Engineer: The target is large ribosomal subunit protein bL17 from Aliarcobacter butzleri: MRHKHGYRKLSRTSSHRKALLKNLAIAIIEREKIETTVPKAKELKRYIERLVTVARNADFNTHRQVFAALQSKEATKKLINEIAPKYEGRNGGYTSIVKTRIRKGDATPMAFISFI
The starting antibody Fv is: VH: DVQLQESGPSLVKPSQTLSLTCSVTGDSMSNFQLSWIRKFPGNRLEYMGYVNLNGNAIYNPSLKSRISITRDTSKNQYYLDLNSVTTEDTATYYCANRYLTYWGQGTLVTVSA VL: DIVLTQSPATLSVTPGNSVSLSCRASQSVGKVLHWYQQKSHESPRLLIKYASELASGIPSRFRGRGRGTRFRLSINSVETEDFGMYFCQQYDGFNTTFGGGTKLEIK

Here is the predicted structure of the unmutated complex.
Amino acid sequence: MRHKHGYRKLSRTSSHRKALLKNLAIAIIEREKIETTVPKAKELKRYIERLVTVARNADFNTHRQVFAALQSKEATKKLINEIAPKYEGRNGGYTSIVKTRIRKGDATPMAFISFI
Amino acid sequence: DVQLQESGPSLVKPSQTLSLTCSVTGDSMSNFQLSWIRKFPGNRLEYMGYVNLNGNAIYNPSLKSRISITRDTSKNQYYLDLNSVTTEDTATYYCANRYLTYWGQGTLVTVSA
Amino acid sequence: DIVLTQSPATLSVTPGNSVSLSCRASQSVGKVLHWYQQKSHESPRLLIKYASELASGIPSRFRGRGRGTRFRLSINSVETEDFGMYFCQQYDGFNTTFGGGTKLEIK
Repeated sequence: MRHKHGYRKLSRTSSHRKALLKNLAIAIIEREKIETTVPKAKELKRYIERLVTVARNADFNTHRQVFAALQSKEATKKLINEIAPKYEGRNGGYTSIVKTRIRKGDATPMAFISFI
Repeated sequence: DVQLQESGPSLVKPSQTLSLTCSVTGDSMSNFQLSWIRKFPGNRLEYMGYVNLNGNAIYNPSLKSRISITRDTSKNQYYLDLNSVTTEDTATYYCANRYLTYWGQGTLVTVSA
Repeated sequence: DIVLTQSPATLSVTPGNSVSLSCRASQSVGKVLHWYQQKSHESPRLLIKYASELASGIPSRFRGRGRGTRFRLSINSVETEDFGMYFCQQYDGFNTTFGGGTKLEIK
């Protein structure tokens, strides 16, 4: 019972996580370096590096694909036209995670994630 | 450093196909997107198109029916074919990366009977 | 479709004087506007990237500014080696275009 309810809430949690990942992706695109929890940084790394790969492989659909993910015109343009071009000739590894501190309130490990 | 070198014939007859090769060498020998650009007499630059990382080509609409850009990733070579040329296709042809930070030296192609 | 309009078409200058070249975009390109120099019988050389970033090996007398639709390239104290063609260029995803060029020539 609890296990099955957990799966349903995980589906809602999945929608929450997509919105959180979108917001974190916009933030790292805008600031190019952000601090967040280690688990969020690892999840963001996979997400943003996939978007960089899409943005590097420009074609007629690239702007639409990235915009569908980010739902931000400014972030989409910056990723495609400013961030992704830096990684020409490079396949993956566009970000780094550096652990920083333990957050006092809940002892959560924190990290910087940044574009390399 | 990345080095780009154009090669091919310097003279092509009208109605034939202009075919050029771009060889890419240097420290970064990985795949990247490659562009073709030409410079007409009179110093006008025209972006012709590029081939992306998946091998899909994106063309200038003015050339769309006559142009083909392809690649062989195992040789790090990229190819331009321009069909049905006229004297108006006389230009210096350059290859460059997608973001135009690395350019070949260019090759003059004259279209003349 | 983004059109880049450069002005003037020709700019005559005495070495030692300063000049400013204009590039106007038909719609906003943000900061994604680059400047190239091309001398006779040479390939284009990148001077300025992203409106204002000096490319590697380019003398500091070259300066770029602008954002959106209006951009300028300034050359402080023009040297004889600076004469030639200057092009602005932009890209937006798959769309790449050049301006028509400005010829910088000796007065």
Where does it sit?

Analyst: The heavy chain covers the target's R56 to D59 stretch and reaches P85 and E88, while the light chain gathers around helical N81 and touches D59 and F60. Antibody residues carry H: or L: and are numbered sequentially along each chain; target residues have no prefix. All structures and effects here come from comparing computed models, and none is measured.

Engineer: What do L:V32→L, L:Y91→F and L:F94→D do together?

Analyst: They are predicted to be neutral, so the parent sequence stays. L:L32 and L:F91 still pack on N81, but without the tyrosine hydroxyl, the hydrogen bond to its backbone disappears. L:D94 gives up D59 and F60. A new salt bridge from L:D92 to K77 may offset these losses.

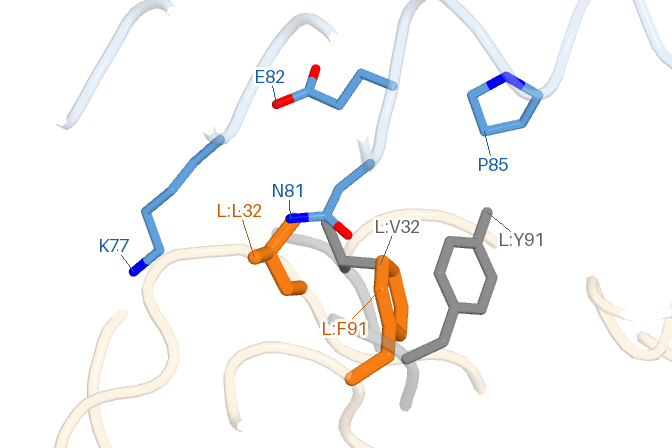
L:Y91→F and L:V32→L near K77, N81, E82 and P85, with old side chains gray, new ones orange and target residues blue. Here and below, any dashes link polar atoms that lie close in one sampled model; a bond that most other predictions lack is treated as absent in the text.

Engineer: And H:N52→W with H:R98→Y?

Analyst: This variant ranks far lower. In the parent sequence, H:N52 hydrogen-bonds to N57 and packs against it, while H:R98 only grazes E88. Two large aromatics may be hard to accommodate, but the variant's placement is too uncertain to read contacts from.

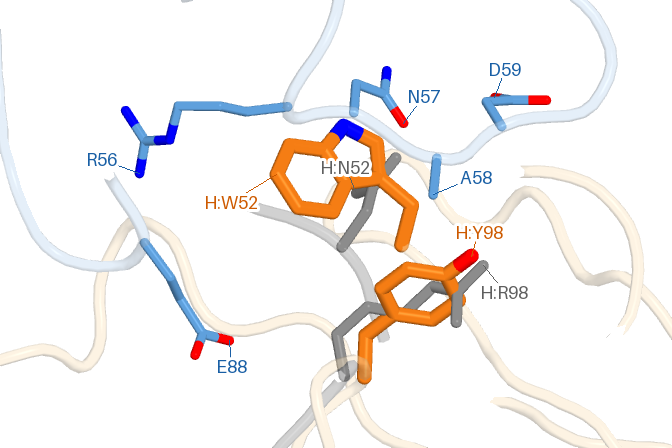
H:N52→W and H:R98→Y with the target's R56 to D59 and E88.

Engineer: What about H:Q33→N and H:I58→M?

Analyst: Computed binding goes up, and both enter the parent sequence. The shorter H:N33 keeps the hydrogen bond to the R56 backbone, and flexible H:M58 extends its packing from D59 to F60. Nearby, H:N56 gains a hydrogen bond to D59, and H:R98 gains a backbone one to E88. Either substitution could be responsible.

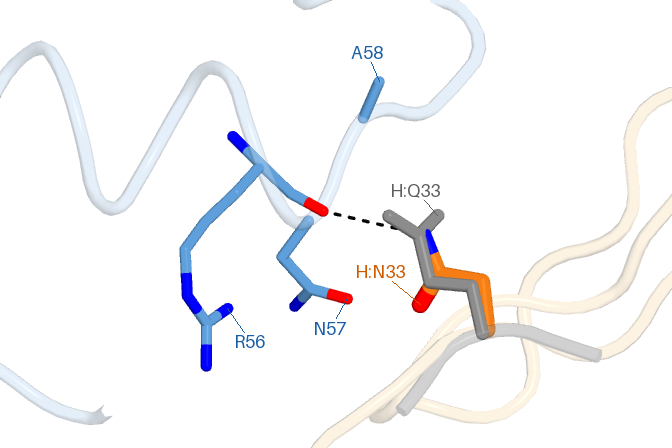
H:Q33→N beside R56, N57 and A58.

Engineer: How do H:L34→W and L:N95→G fare?

Analyst: The ranking hardly moves, and neither is kept. Neither position holds a steady target contact before or after. Neighbors adjust, with H:F32 gaining packing on G89 and H:R98 losing its bond to E88, apparently an even trade.

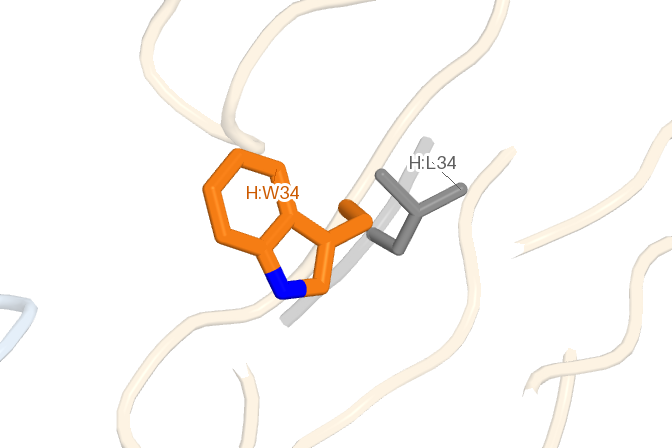
H:L34→W, with no target residue close enough to draw.

Engineer: Suppose we combine H:N31→Q, H:L53→F and L:D92→N.

Analyst: That gives a poorer predicted binder. H:Q31 packs on G89 and N91 and bonds to R56 through its backbone, but lacks the asparagine's hydrogen bonds to G89 and N91. H:F53 packs on R56 and N57, losing its backbone bond to N57, and L:N92 no longer bonds to N81. The shared loss of polar contacts is a plausible cause.

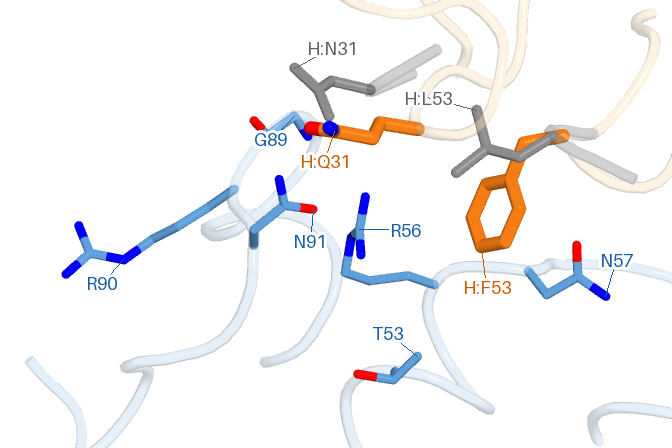
H:N31→Q and H:L53→F among T53, R56, N57, G89, R90 and N91.

Engineer: What does H:N33→V do alone?

Analyst: Computed binding is essentially unchanged, so asparagine stays. Valine cannot make the side-chain hydrogen bond to the R56 backbone and only brushes R56, N57 and E88. That bond seems dispensable, perhaps because H:Y50 gains packing on A58 and H:N52 bonds to D59.

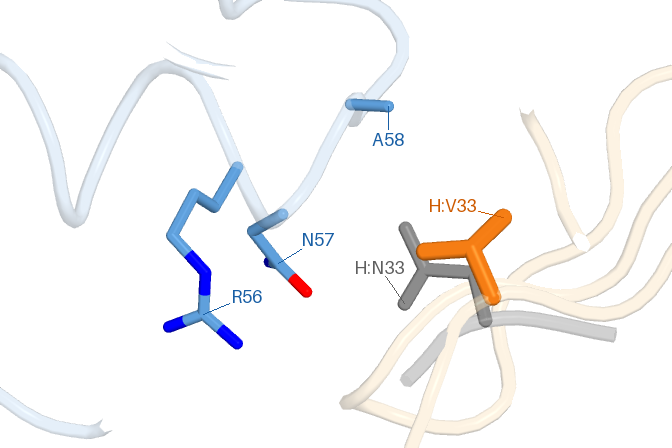
H:N33→V next to R56, N57 and A58.

Engineer: And H:N52→F?

Analyst: It is expected to reduce affinity sharply. The asparagine hydrogen-bonds to the backbone of N57 and A58. Phenylalanine packs on N57 and D59 but replaces neither bond, and H:N56 loses its bond to D59 too. I infer that this exposed backbone needs a compact polar partner.

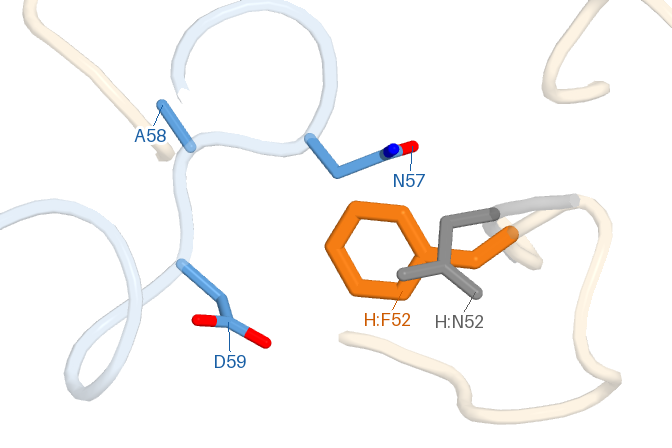
H:N52→F beside N57, A58 and D59.

Engineer: What happens with H:R98→K, L:Y91→P and L:G93→S?

Analyst: Computed binding goes down steeply. H:K98 packs on A58 in place of the backbone bond to E88, and L:S93 still bonds to N81. L:P91 loses the tyrosine's hydrogen bond and its packing on N81 and P85, while L:D92 also releases N81. Proline may distort the loop, though it isn't tested alone.

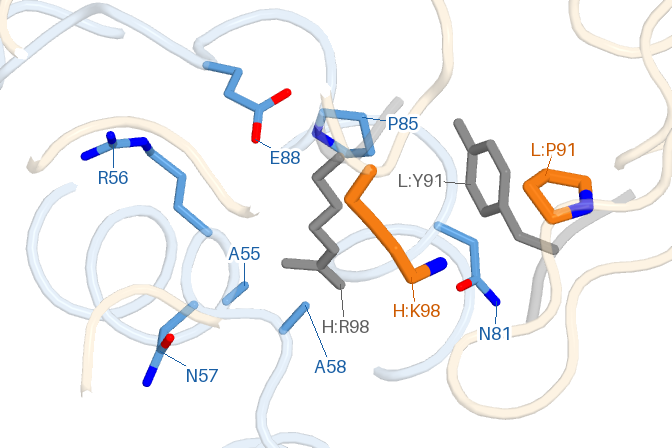
H:R98→K and L:Y91→P with A55 to A58, N81, P85 and E88.

Engineer: How about H:N33→R?

Analyst: The prediction is strongly deleterious. Arginine keeps the hydrogen bond to the R56 backbone, but H:F32 loses packing on E88, H:N52 its bond to A58, and H:N56 its bond to D59. Valine sheds the first two without penalty, so these contacts are an incomplete explanation. Arginine's length, or its charge near R56, may be the trouble.

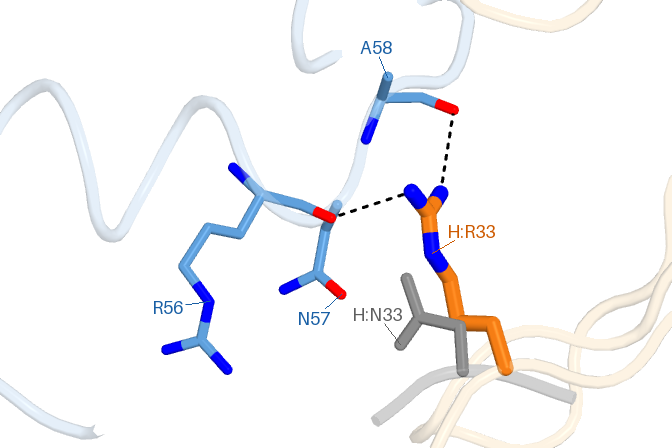
H:N33→R alongside R56, N57 and A58.

Engineer: What about L:Y91→I by itself?

Analyst: It ranks lower. Tyrosine bonds to the N81 backbone and packs on N81 and P85, whereas isoleucine scarcely reaches N81. Since the earlier phenylalanine variant holds level without that bond, a flat ring against N81 may matter more than the hydroxyl.

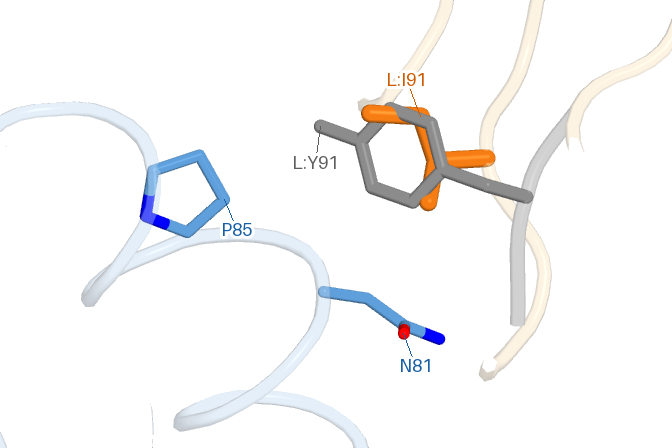
L:Y91→I near N81 and P85.

Engineer: Take H:L34→W, L:Y91→H and L:F94→L together.

Analyst: The combination is a better predicted binder and becomes the parent sequence. L:H91 offers a ring and a hydrogen-bond donor, keeping both contacts with N81 while leaving P85. L:L94 packs on D59, which phenylalanine only skims. H:W34 has no steady target contact, but H:F32 gains G89 and H:N33 gains bonds to E88. The earlier neutral H:W34 variant points toward the light-chain pair, without settling the credit.

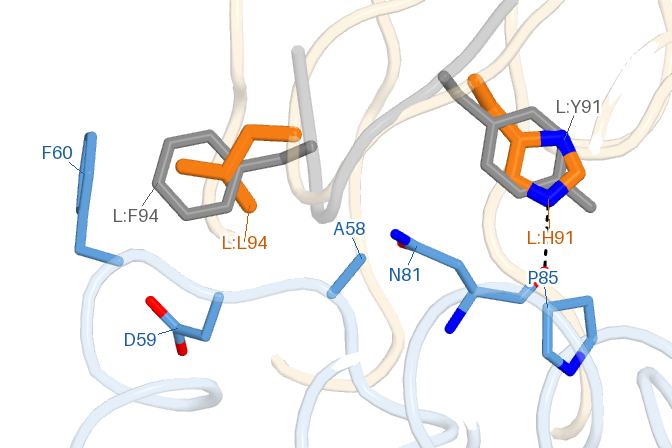
L:Y91→H and L:F94→L with A58, D59, F60, N81 and P85.

Engineer: What does H:Y50→V do?

Analyst: It is expected to enhance affinity, and it is carried forward. Valine gives up tyrosine's hydrogen bond to the A58 backbone but still packs on A58, and now H:N33, H:N52 and H:R98 pack there too. Removing the ring probably lets them close around the small alanine, outweighing the lost bonds, which include H:N33 to E88 and H:N52 to N57.

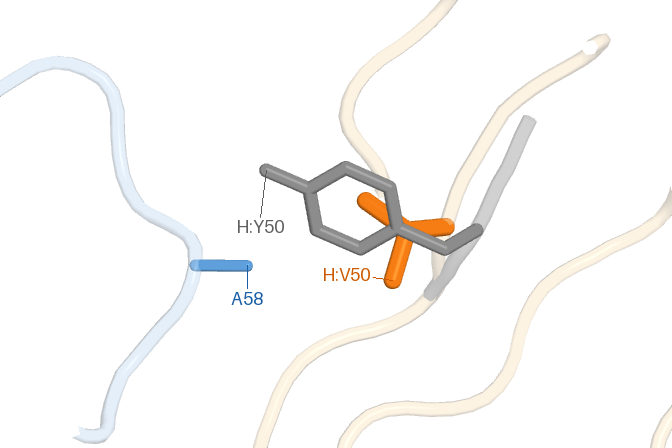
H:Y50→V beside A58.

Engineer: And H:Y99→L with L:Y50→N?

Analyst: Computed binding goes down. H:L99 still packs on P85 and E88, but L:N50 loses both the bond to the N81 backbone and the packing on E82. Asparagine is probably too short to reach that helix, although the leucine could contribute to the decline.

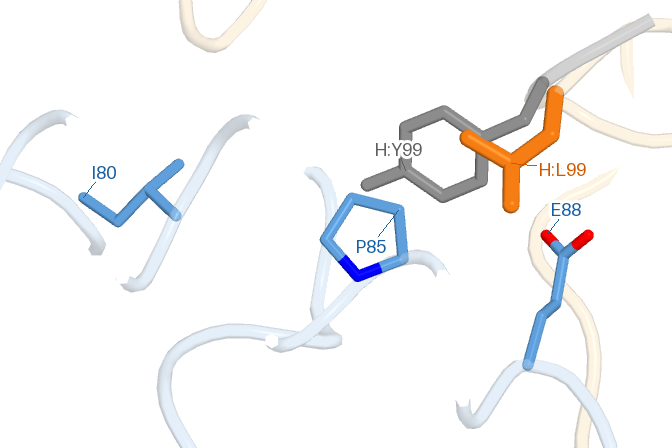
H:Y99→L near I80, P85 and E88.

Engineer: How does H:N97→T compare?

Analyst: It is predicted to be neutral, and the parent sequence stands. Asparagine bonds to E88 and packs on it, while threonine makes only marginal contact. The backbones of H:R98 and H:Y99 pick up hydrogen bonds to E88, suggesting that this carboxylate accepts alternative donors.

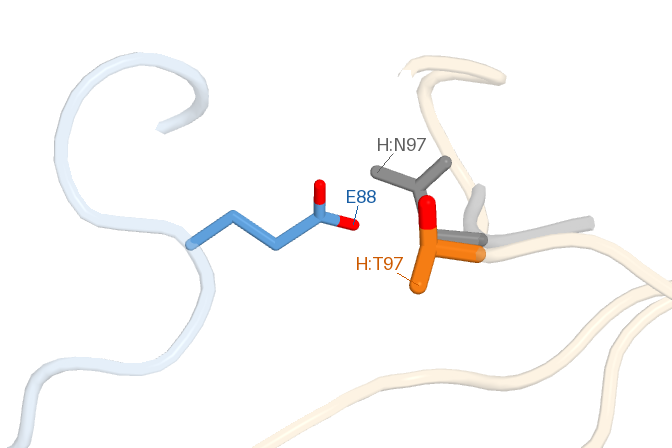
H:N97→T next to E88.

Engineer: What about H:N52→I, H:R98→A and L:G93→E?

Analyst: The result is a much poorer predicted binder. H:I52 packs on A58 and D59 but cannot bond to the A58 backbone. H:A98 leaves A58, as do H:N33 and H:V50, and L:E93 loses the backbone bond to N81. The cluster around A58 largely comes apart, though no one substitution can be blamed.

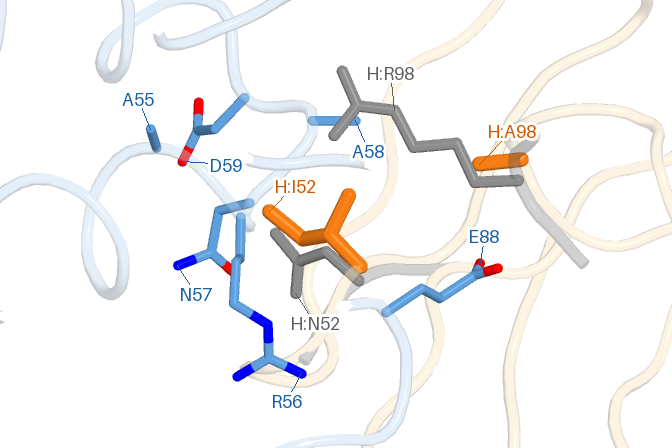
H:N52→I and H:R98→A with A55 to D59 and E88.

Engineer: And H:N33→E, H:R98→N and L:Y50→F?

Analyst: Together they rank far lower. H:E33 loses the bonds to the R56 and A58 backbone, as expected if their partners are carbonyls, to which a carboxylate cannot donate. H:N98 no longer packs on A58. L:F50 packs on E82 and P85 but lacks the hydroxyl that bonds to N81. Any of these losses may contribute.

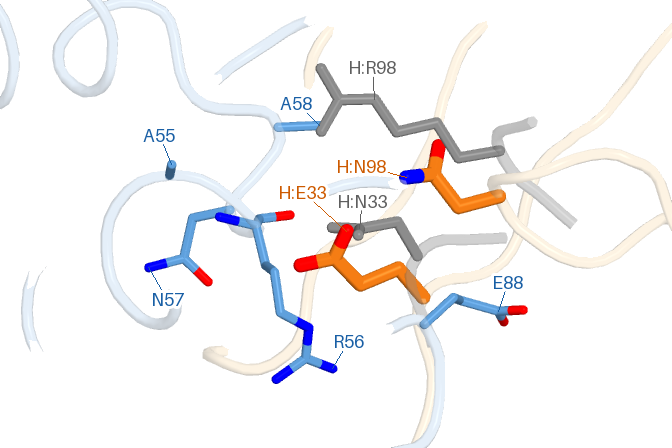
H:N33→E and H:R98→N with A55 to A58 and E88.

Engineer: What do H:F32→L and L:D92→P do?

Analyst: They are predicted to be deleterious. H:L32 keeps the packing on E88 and G89, but neighboring H:N31 loses G89. L:P92 removes the salt bridge to K77 and the hydrogen bond to N81, and L:H91 loses its bond to the N81 backbone. Both edges of the interface loosen, so the cause may be shared.

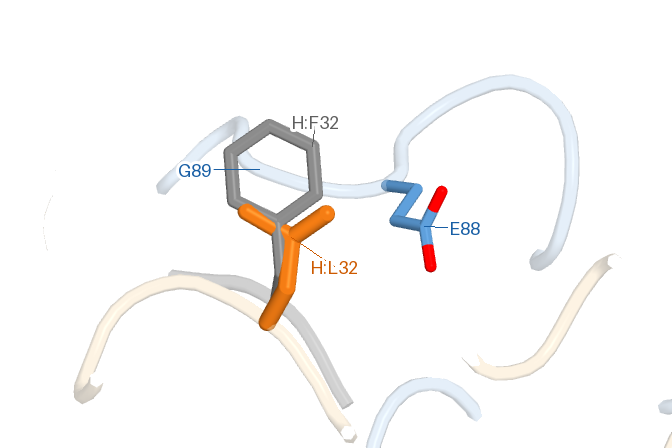
H:F32→L beside E88 and G89.

Engineer: Which design comes out best overall?

Analyst: The one carrying H:Q33→N, H:L34→W, H:Y50→V, H:I58→M, L:Y91→H and L:F94→L. It ranks far higher than the start, with a confidently predicted interface: VH: DVQLQESGPSLVKPSQTLSLTCSVTGDSMSNFNWSWIRKFPGNRLEYMGVVNLNGNAMYNPSLKSRISITRDTSKNQYYLDLNSVTTEDTATYYCANRYLTYWGQGTLVTVSA VL: DIVLTQSPATLSVTPGNSVSLSCRASQSVGKVLHWYQQKSHESPRLLIKYASELASGIPSRFRGRGRGTRFRLSINSVETEDFGMYFCQQHDGLNTTFGGGTKLEIK

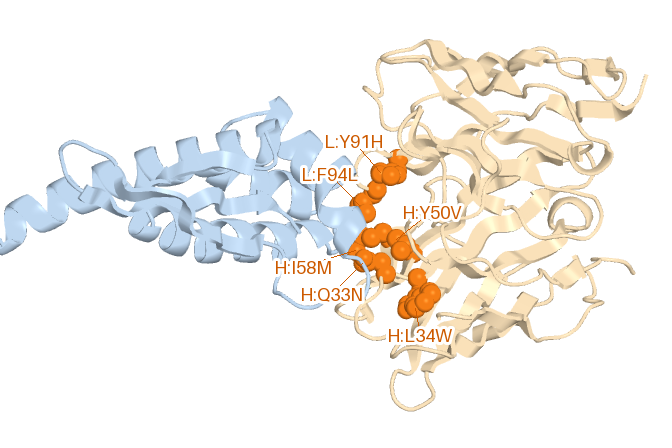
The whole final complex, with the target pale blue, the antibody pale orange and side chains that differ from the start as orange spheres.

Engineer: So what does this target want from a binder?

Analyst: At the R56 to A58 backbone, the predictions favor compact side chains: polar asparagine at H:52, and asparagine or valine at H:33. They favor a small hydrophobic residue at H:50, which appears to let its neighbors, including H:R98, surround A58. The best design covers D59 and F60 with aliphatic H:M58 and L:L94.

Around N81, the predictions favor a ring at L:91, with histidine in the best design, and keeping L:Y50, L:G93 and the acidic L:D92 that pairs with K77, though those three change only in combinations. H:N31, H:F32 and H:Y99 cover P85 through N91, and E88 takes hydrogen bonds from either H:N97 or nearby backbone.

They argue against bulky or hydrophobic replacements at H:52, arginine at H:33 and isoleucine at L:91. With less certainty, they also disfavor glutamate at H:33, replacing H:R98, and proline at L:91 or L:92.